Scientist: The target is a bacterial type II toxin-antitoxin system toxin of the RelE/ParE family: MSSYQFTPQAVEDLFEIWSYIAADDLDAADRVEEAIHTACGFLSDTPLAGRIREDLTALPLRFWIVQPYRNYWIAYHPEKKPLHVIRIIHAARNIPNILR

The starting antibody Fv, numbered sequentially along each chain, is: VH: EVQLQESGPSLVKPSQTLSLTCSVTGDSRSRSFWSWIRKFPGNKLEYMGYIHRGMADYYHPSLKSRISITRDTSKNQYYLQLNSVTTEDTATYYCARIGRGYWGQGTSVTVSS VL: DIVLTQSPATLSVTPGDSVSLSCRASQSVGNSVHWYQQKSHESPRLLIKYANSPISGIPSRFSGSGSGTDFTLSINSVETEDFGMYFCQQFHRLLFTFGGGTKLEIK

Backbone model:
């Protein structure tokens, strides 16, 4: 049914991101959640669009910055069908060199 | 404004299947977590499970063998199916978007002969 | 599962009294606790999101406090329309759970 599939950890990541934003702004939380889903849909059609980051992992993962909410990026497995979304990461701390 | 409305039978016989529909208006975000919750006589709430795009459904372990939550995105509707009901399934059933605190009005279901 | 324990189970008060309802979590949930009110024959109504943030339109006599494992809903000067059930609900992990509820009733 879906063109992409979240790992259990990615579902938890999405929920934690939503909940963090929703503490201050429920509508913004919904907009960010929708933007993440839109990005996942795009990546399912264009799986090589994300960047390889061998400095972050030896696994065959690619990374994509969510637009327009550039503090969030998606780590995914490009060769899986449906597309496998592995993590959804907030870039707020301890990742100083993650994509700008 | 977001509105959730449960519909379905108010009386079901033991061993039959309970089927409920949640109709959602005012929120086209079908990609969020949509949940079914029930309230037993005695005011105890039980989270039954959710449906979320991109992941398999999660169900309460005690219900896993007989529950199904599905959706029709074209109608913006969510469905609860509970098989092999007993009198212990008598409850008020709610659909909800828990994170935002949106709840339906609830539908009372009695399971009896 | 994260267990939420609400106390007391029943609280009998006279209108005008101020009360505190307790919700204790079996492990830390940060600030991810919602408080609901449910009056007879109505659906649950969200009062306080994320432990201490009132929903727009909620009377100012309702307030929430706490974090981690101990949470309190306070009602300053209870009014007759406040009688009913109060539930806490953790929203920290997808394994959502509810407290057993506190019934606020007229003395």
């Amino acid at each position: 049914m879906s063109s992409y599939q979240f790992t259990p950890q990615a579902v938890e990541d999405l929920f934690e991101i939503w909940s963090y934003i929703a503490a201050d702004d429920l509508d913004a939380a919904d907009r960010v959640e929708e933007a993440i889903h839109t990005a996942c849909g795009f990546l399912s059609d264009t799986p090589l669009a994300g960047r390889i980051r061998e400095d972050l992992t030896a696994l065959p993962l690619r990374f994509w910055i969510v637009q327009p909410y550039r503090n969030y990026w998606i780590a995914y497995h490009p060769e899986k069908k449906p597309l496998h979304v592995i993590r959804i990461i907030h870039a707020a701390r301890n990742i100083p060199n993650i994509l700008r | 404004e977001v509105q959730l409305q449960e519909s379905g039978p108010s009386l079901v016989k033991p061993s039959q299947t309970l089927s409920l529909t949640c109709s959602v208006t005012g929120d086209s975000r079908s990609r969020s977590f949509w949940s079914w919750i029930r309230k037993f006589p005695g005011n105890k709430l039980e989270y039954m499970g959710y449906i979320h795009r991109g992941m398999a459904d999660y169900y309460h372990p005690s219900l896993k063998s007989r529950i199904s939550i599905t959706r029709d995105t074209s109608k913006n509707q969510y469905y609860l199916q509970l098989n092999s009901v007993t009198t212990e399934d008598t409850a008020t059933y709610y659909c909800a978007r828990i994170g935002r605190g949106y709840w339906g009005q609830g539908t009372s279901v009695t399971v009896s002969s | 599962d994260i267990v939420l324990t609400q106390s007391p189970a029943t609280l009998s008060v006279t209108p005008g009294d101020s009360v505190s309802l307790s919700c204790r979590a079996s492990q830390s949930v940060g600030n991810s606790v919602h408080w609901y009110q449910q009056k007879s024959h109505e659906s649950p109504r969200l009062l306080i999101k994320y432990a201490n943030s009132p929903i727009s339109g909620i009377p100012s006599r309702f307030s929430g406090s706490g974090s981690g494992t101990d949470f309190t809903l306070s009602i300053n000067s209870v009014e007759t329309e406040d009688f009913g059930m109060y539930f806490c609900q953790q929203f920290h992990r997808l394994l959502f759970t509810f407290g057993g509820g506190t019934k606020l009733e007229i003395k």

How does it sit?

Colleague: Mostly against the target's helices. Heavy-chain R31, R97 and R100 form salt bridges among the target's acidic D27, D30, E33 and E34. Heavy-chain F33 and light-chain F91, L94 and F96 gather around target F15, while light-chain K49 and Y50 cover the stretch from S19 to L26. All structures and outcomes here are model predictions, so experiments might show something different.

Scientist: With that as the template, what does light-chain S to Y at position 32 do?

Colleague: The modelled interaction gets weaker. This CDR-L1 serine has no stable target contact, and the tyrosine variant cannot be placed reliably, so the contacts offer no explanation.

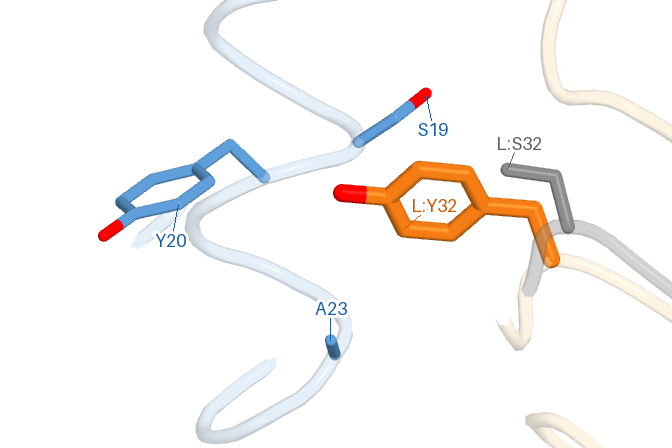
Light-chain S to Y at position 32 near target S19, Y20 and A23, with the old side chain gray, the new one orange and target residues blue. In every panel, a dashed line is a polar contact in that particular model; a bond that most other predictions lack is treated as absent in the text.

Scientist: And heavy-chain G to A at position 54?

Colleague: Predicted binding weakens. The CDR-H2 glycine makes a backbone-to-backbone hydrogen bond with target F6. A methyl group might hinder that close approach, though the variant's pose is uncertain.

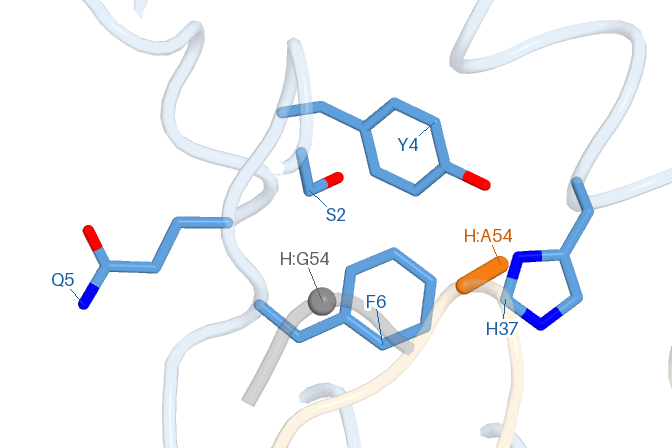
Heavy-chain G to A at position 54, laid onto the template's pose near target Y4, Q5 and F6.

Scientist: What about heavy-chain R to K at position 100?

Colleague: That weakens the modelled interaction. The CDR-H3 arginine lies against target W18 and L26, hydrogen-bonds to the L26 backbone and bridges D27 and D30. Lysine gives no dependable pose. It keeps the charge, but probably cannot reach as many partners as arginine's broad guanidinium group.

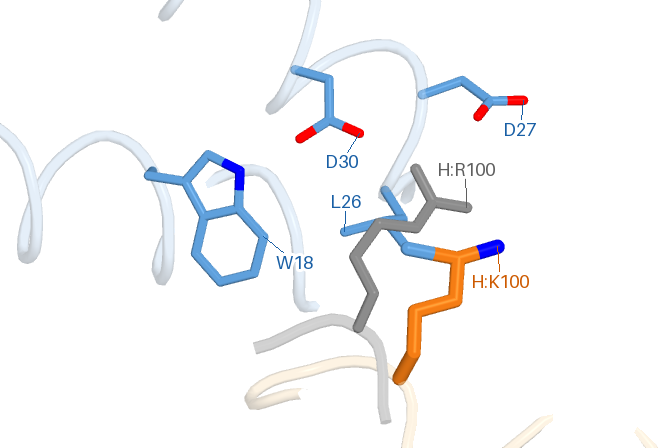
Heavy-chain R to K at position 100, with target W18, L26, D27 and D30.

Scientist: Suppose the light chain takes F to N at position 91 and R to S at position 93.

Colleague: The predicted interaction is much weaker, with no trustworthy pose. In CDR-L3, F91 rests on target F15 and W18, while R93 has no lasting contact. Losing the aromatic packing is a plausible cause, but the two mutations aren't separated.

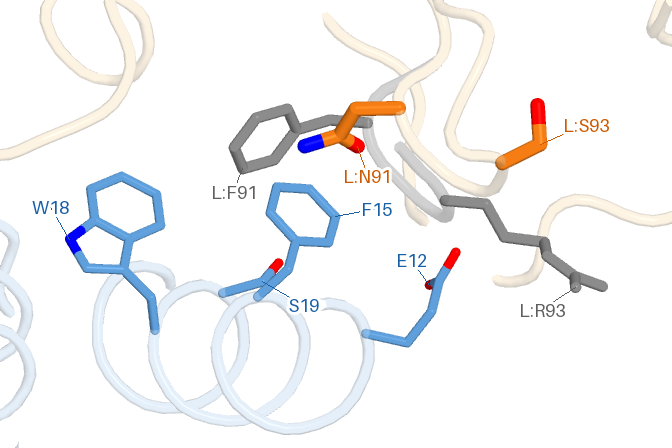
Light-chain F to N at position 91 and R to S at position 93, laid onto the template's pose near target E12, F15 and W18.

Scientist: How does heavy-chain G to L at position 99 fare?

Colleague: The modelled interaction gets stronger, and this variant becomes the template. Glycine only grazes target W18 and L26, whereas leucine settles against F15 and W18, probably filling a hydrophobic gap beside CDR-H3. In the light chain, R93 gains a salt bridge to target E12, while F91 loses W18, F96 loses F15 and Y50 loses its bond to the S19 backbone.

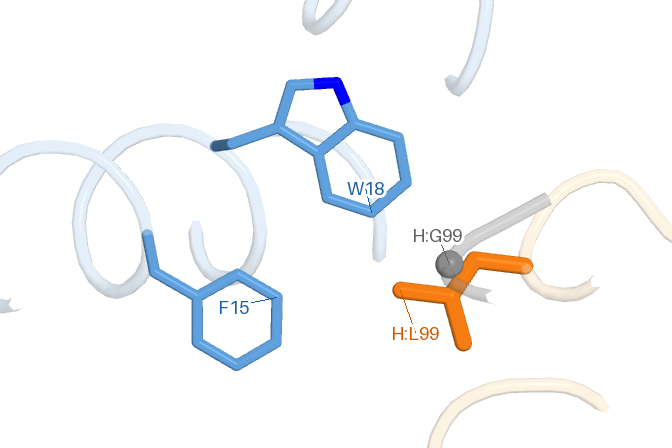
Heavy-chain G to L at position 99, with target F15 and W18.

Scientist: What of light-chain Y to K at position 50 with R to P at position 93?

Colleague: Computed binding becomes far weaker, and the pose is unresolved. The CDR-L2 tyrosine covers target S19, A22 and A23 and hydrogen-bonds to S19, while R93 pairs with E12. Lysine lacks the flat ring, and proline removes a charge and constrains the loop. Either could be responsible.

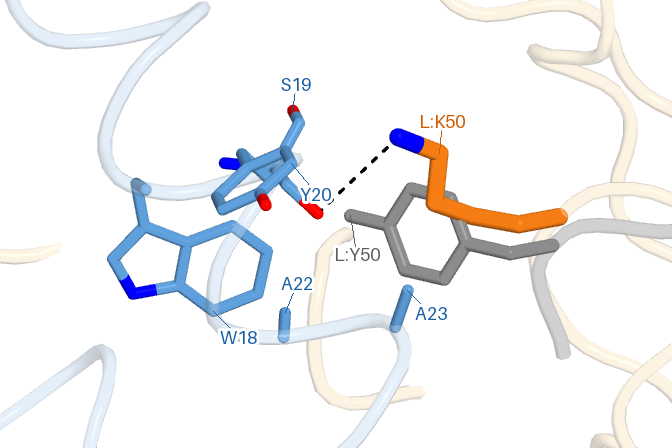
Light-chain Y to K at position 50, with target S19, A22 and A23.

Scientist: And heavy-chain H to R at position 52, plus light-chain K to R at position 49?

Colleague: Together they weaken the modelled interaction. Heavy-chain R52 turns a marginal contact with target E33 into a salt bridge. In the light-chain framework, R49 does what lysine does, bonding to the backbone of A22 and A23 and leaning on L26. These contacts don't account for the decline.

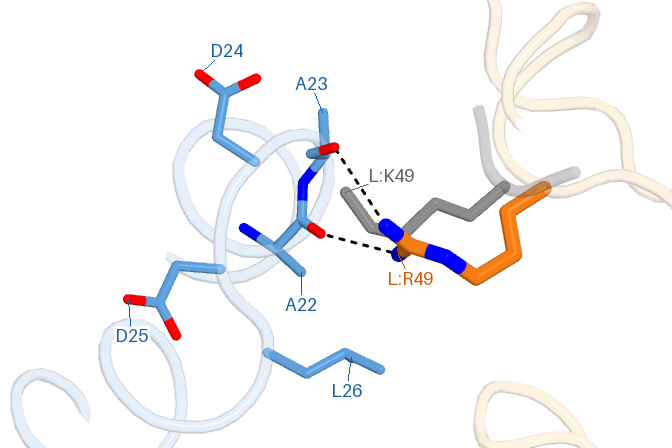
Light-chain K to R at position 49, with target A22, A23 and L26.

Scientist: What happens with heavy-chain G to E at position 54?

Colleague: The predicted interaction gets weaker. Glycine now only brushes target F6 and H37, and glutamate lies against F6. Since alanine also loses ground, this loop may need glycine's small size or backbone freedom.

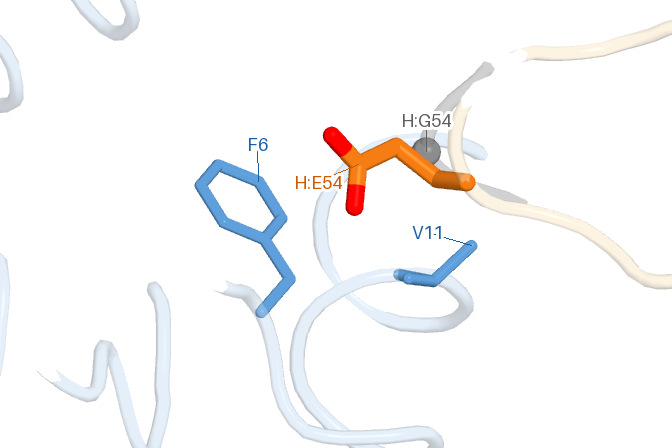
Heavy-chain G to E at position 54 near target F6 and V11, with the template laid onto the variant's pose.

Scientist: And light-chain Y to H at position 50?

Colleague: Modelled binding is much weaker. Yet histidine keeps the contacts with target S19, A22 and A23, and adds W18 and a bond to the S19 backbone. The contacts leave this unexplained, though a smaller, more polar ring may suit the alanines poorly.

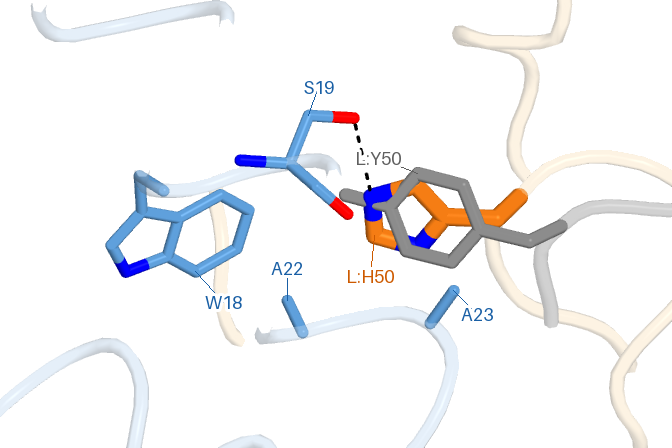
Light-chain Y to H at position 50, with target W18, S19, A22 and A23.

Scientist: What does light-chain S to Y at position 32 do on the present template?

Colleague: It strengthens the modelled interaction and is carried forward. Serine has no stable contact, but the tyrosine ring reaches target F15 and S19. The only sequence difference from its earlier test is heavy-chain L99, which may seat the helix where the ring can use it.

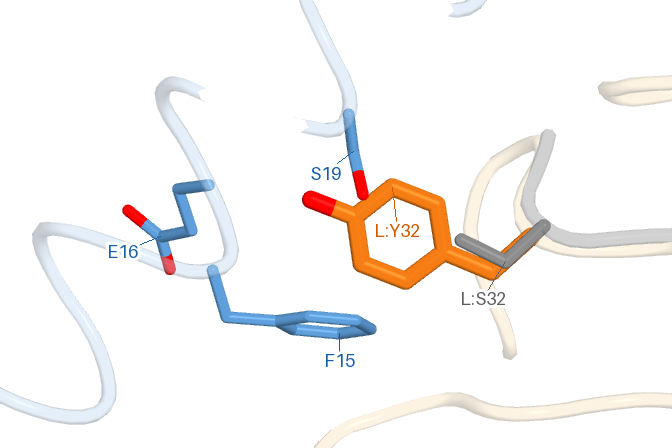
Light-chain S to Y at position 32, with target F15, E16 and S19.

Scientist: How about light-chain R to S at position 93 alone?

Colleague: Predicted binding gets weaker. Arginine just skims target E12 and F15, and serine holds neither. The pose shifts: heavy-chain R29 leaves target D30 and R31 leaves S2 and Y4, though other contacts form. Perhaps arginine helps orient the antibody through its attraction to E12.

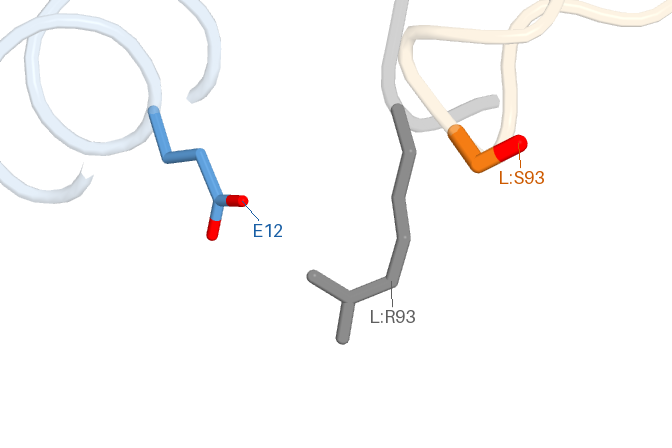
Light-chain R to S at position 93, with target E12.

Scientist: And light-chain Y to F at position 50 with L to M at position 94?

Colleague: The modelled interaction grows stronger, so both join the template. Phenylalanine still covers target S19, A22 and A23, without the hydrogen bond. In CDR-L3, leucine by now touches only F15, while the longer, flexible methionine spans V11, E12 and F15. That reach may help, but neither mutation is tested alone.

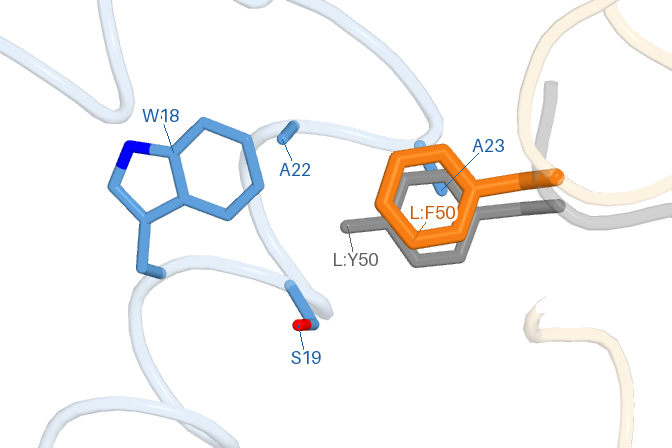
Light-chain Y to F at position 50, with target W18, S19, A22 and A23.

Scientist: On this template, what about light-chain F to N at position 91 with R to S at position 93?

Colleague: Computed binding weakens sharply. N91 still meets target F15, but S93 loses arginine's faint contacts, and the pose moves, taking heavy-chain R29 away from D30 and E34. The drop exceeds that of S93 alone on the previous template, suggesting that a polar amide replaces the ring poorly.

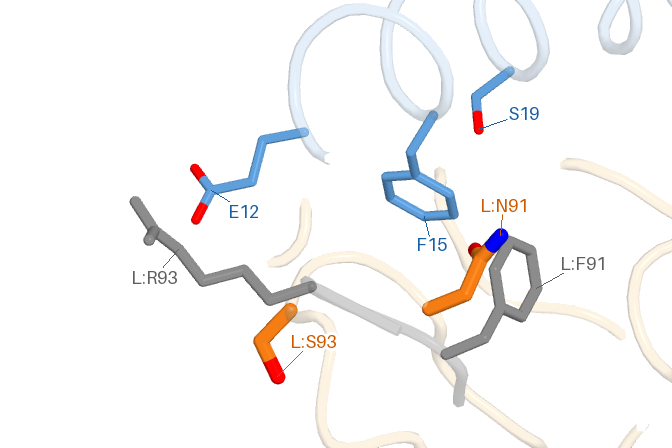
Light-chain F to N at position 91 and R to S at position 93, with target E12, F15 and S19.

Scientist: What about light-chain H to K at position 92?

Colleague: The modelled interaction gets weaker. Histidine has no persistent contact, and lysine hardly reaches target F15. Heavy-chain G54 regains its bond to F6, but heavy-chain R31 loses S2 and Y4, and light-chain S53 loses a bond to the A23 backbone. The effect may be indirect.

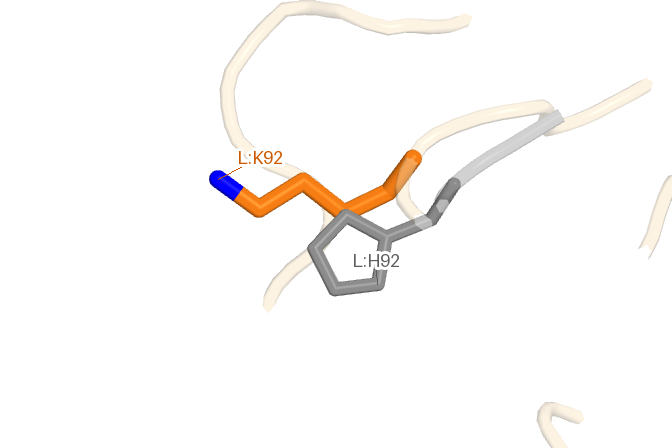
Light-chain H to K at position 92, with no target residue close enough to draw.

Scientist: And heavy-chain R to M at position 100?

Colleague: That makes the predicted interaction far weaker. Methionine lies against target L26 and D30 but cannot form arginine's salt bridges to D27 and D30. With lysine also falling short, the site seems to need both arginine's charge and its shape.

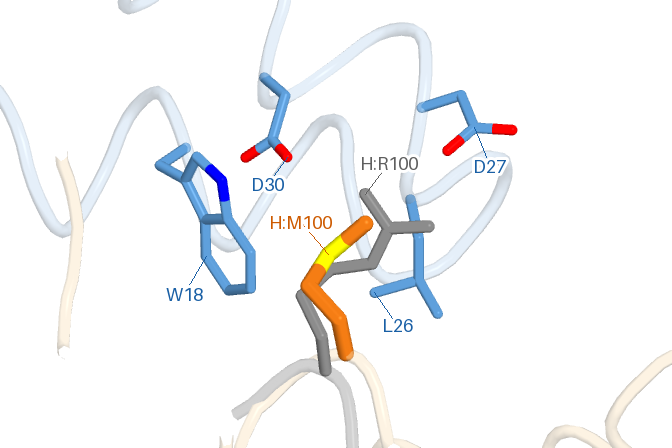
Heavy-chain R to M at position 100, with target L26, D27 and D30.

Scientist: What about heavy-chain R to G at position 31 with light-chain F to Y at position 50?

Colleague: The modelled interaction is about unchanged, and the template stays. In CDR-H1, glycine gives up arginine's contacts with target S2, Y4 and H37, and only grazes E33. Tyrosine restores the S19 hydrogen bond, while heavy-chain S32 and H52 gain contacts and R29 and M55 lose some. Gains and losses may cancel.

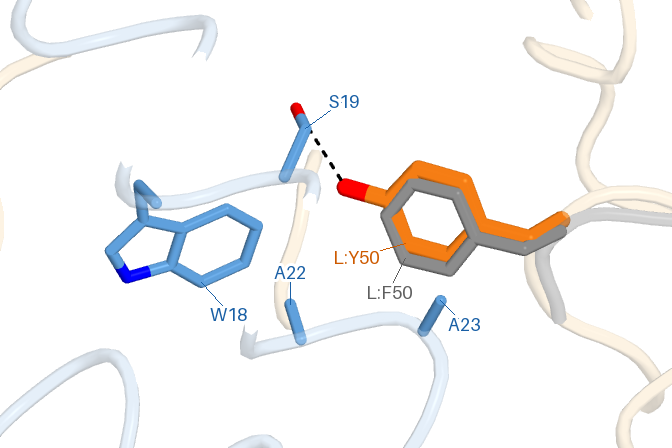
Light-chain F to Y at position 50, with target W18, S19, A22 and A23.

Scientist: Which design is best overall?

Colleague: The one with heavy-chain L99 and light-chain Y32, F50 and M94. Its predicted interaction is far stronger than the starting design's, with a confidently modelled interface: VH: EVQLQESGPSLVKPSQTLSLTCSVTGDSRSRSFWSWIRKFPGNKLEYMGYIHRGMADYYHPSLKSRISITRDTSKNQYYLQLNSVTTEDTATYYCARILRGYWGQGTSVTVSS VL: DIVLTQSPATLSVTPGDSVSLSCRASQSVGNYVHWYQQKSHESPRLLIKFANSPISGIPSRFSGSGSGTDFTLSINSVETEDFGMYFCQQFHRMLFTFGGGTKLEIK

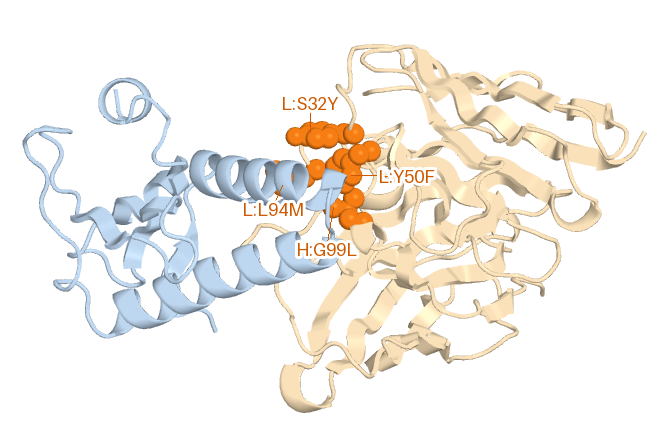
The final complex, with the target pale blue, the binder pale orange and side chains that differ from the start as orange spheres.

Scientist: So what does this target want from a binder?

Colleague: The predictions favor hydrophobic cover over target V11, F15 and W18, supplied by heavy-chain L99 and light-chain F91 and M94. Along S19, A22 and A23, they favor phenylalanine or tyrosine at light-chain 50, with light-chain Y32 beside S19 when heavy-chain L99 is present. Target D27 and D30 call for arginine at heavy-chain 100, with heavy-chain R29 and R97 also pairing with D30.

They favor keeping heavy-chain G54 and light-chain H92 and R93, despite their sparse contacts. They disfavor histidine at light-chain 50, lysine or methionine at heavy-chain 100, and the polar pair N91 and S93 in the light chain. An extra salt bridge or hydrogen bond does not by itself ensure stronger predicted binding.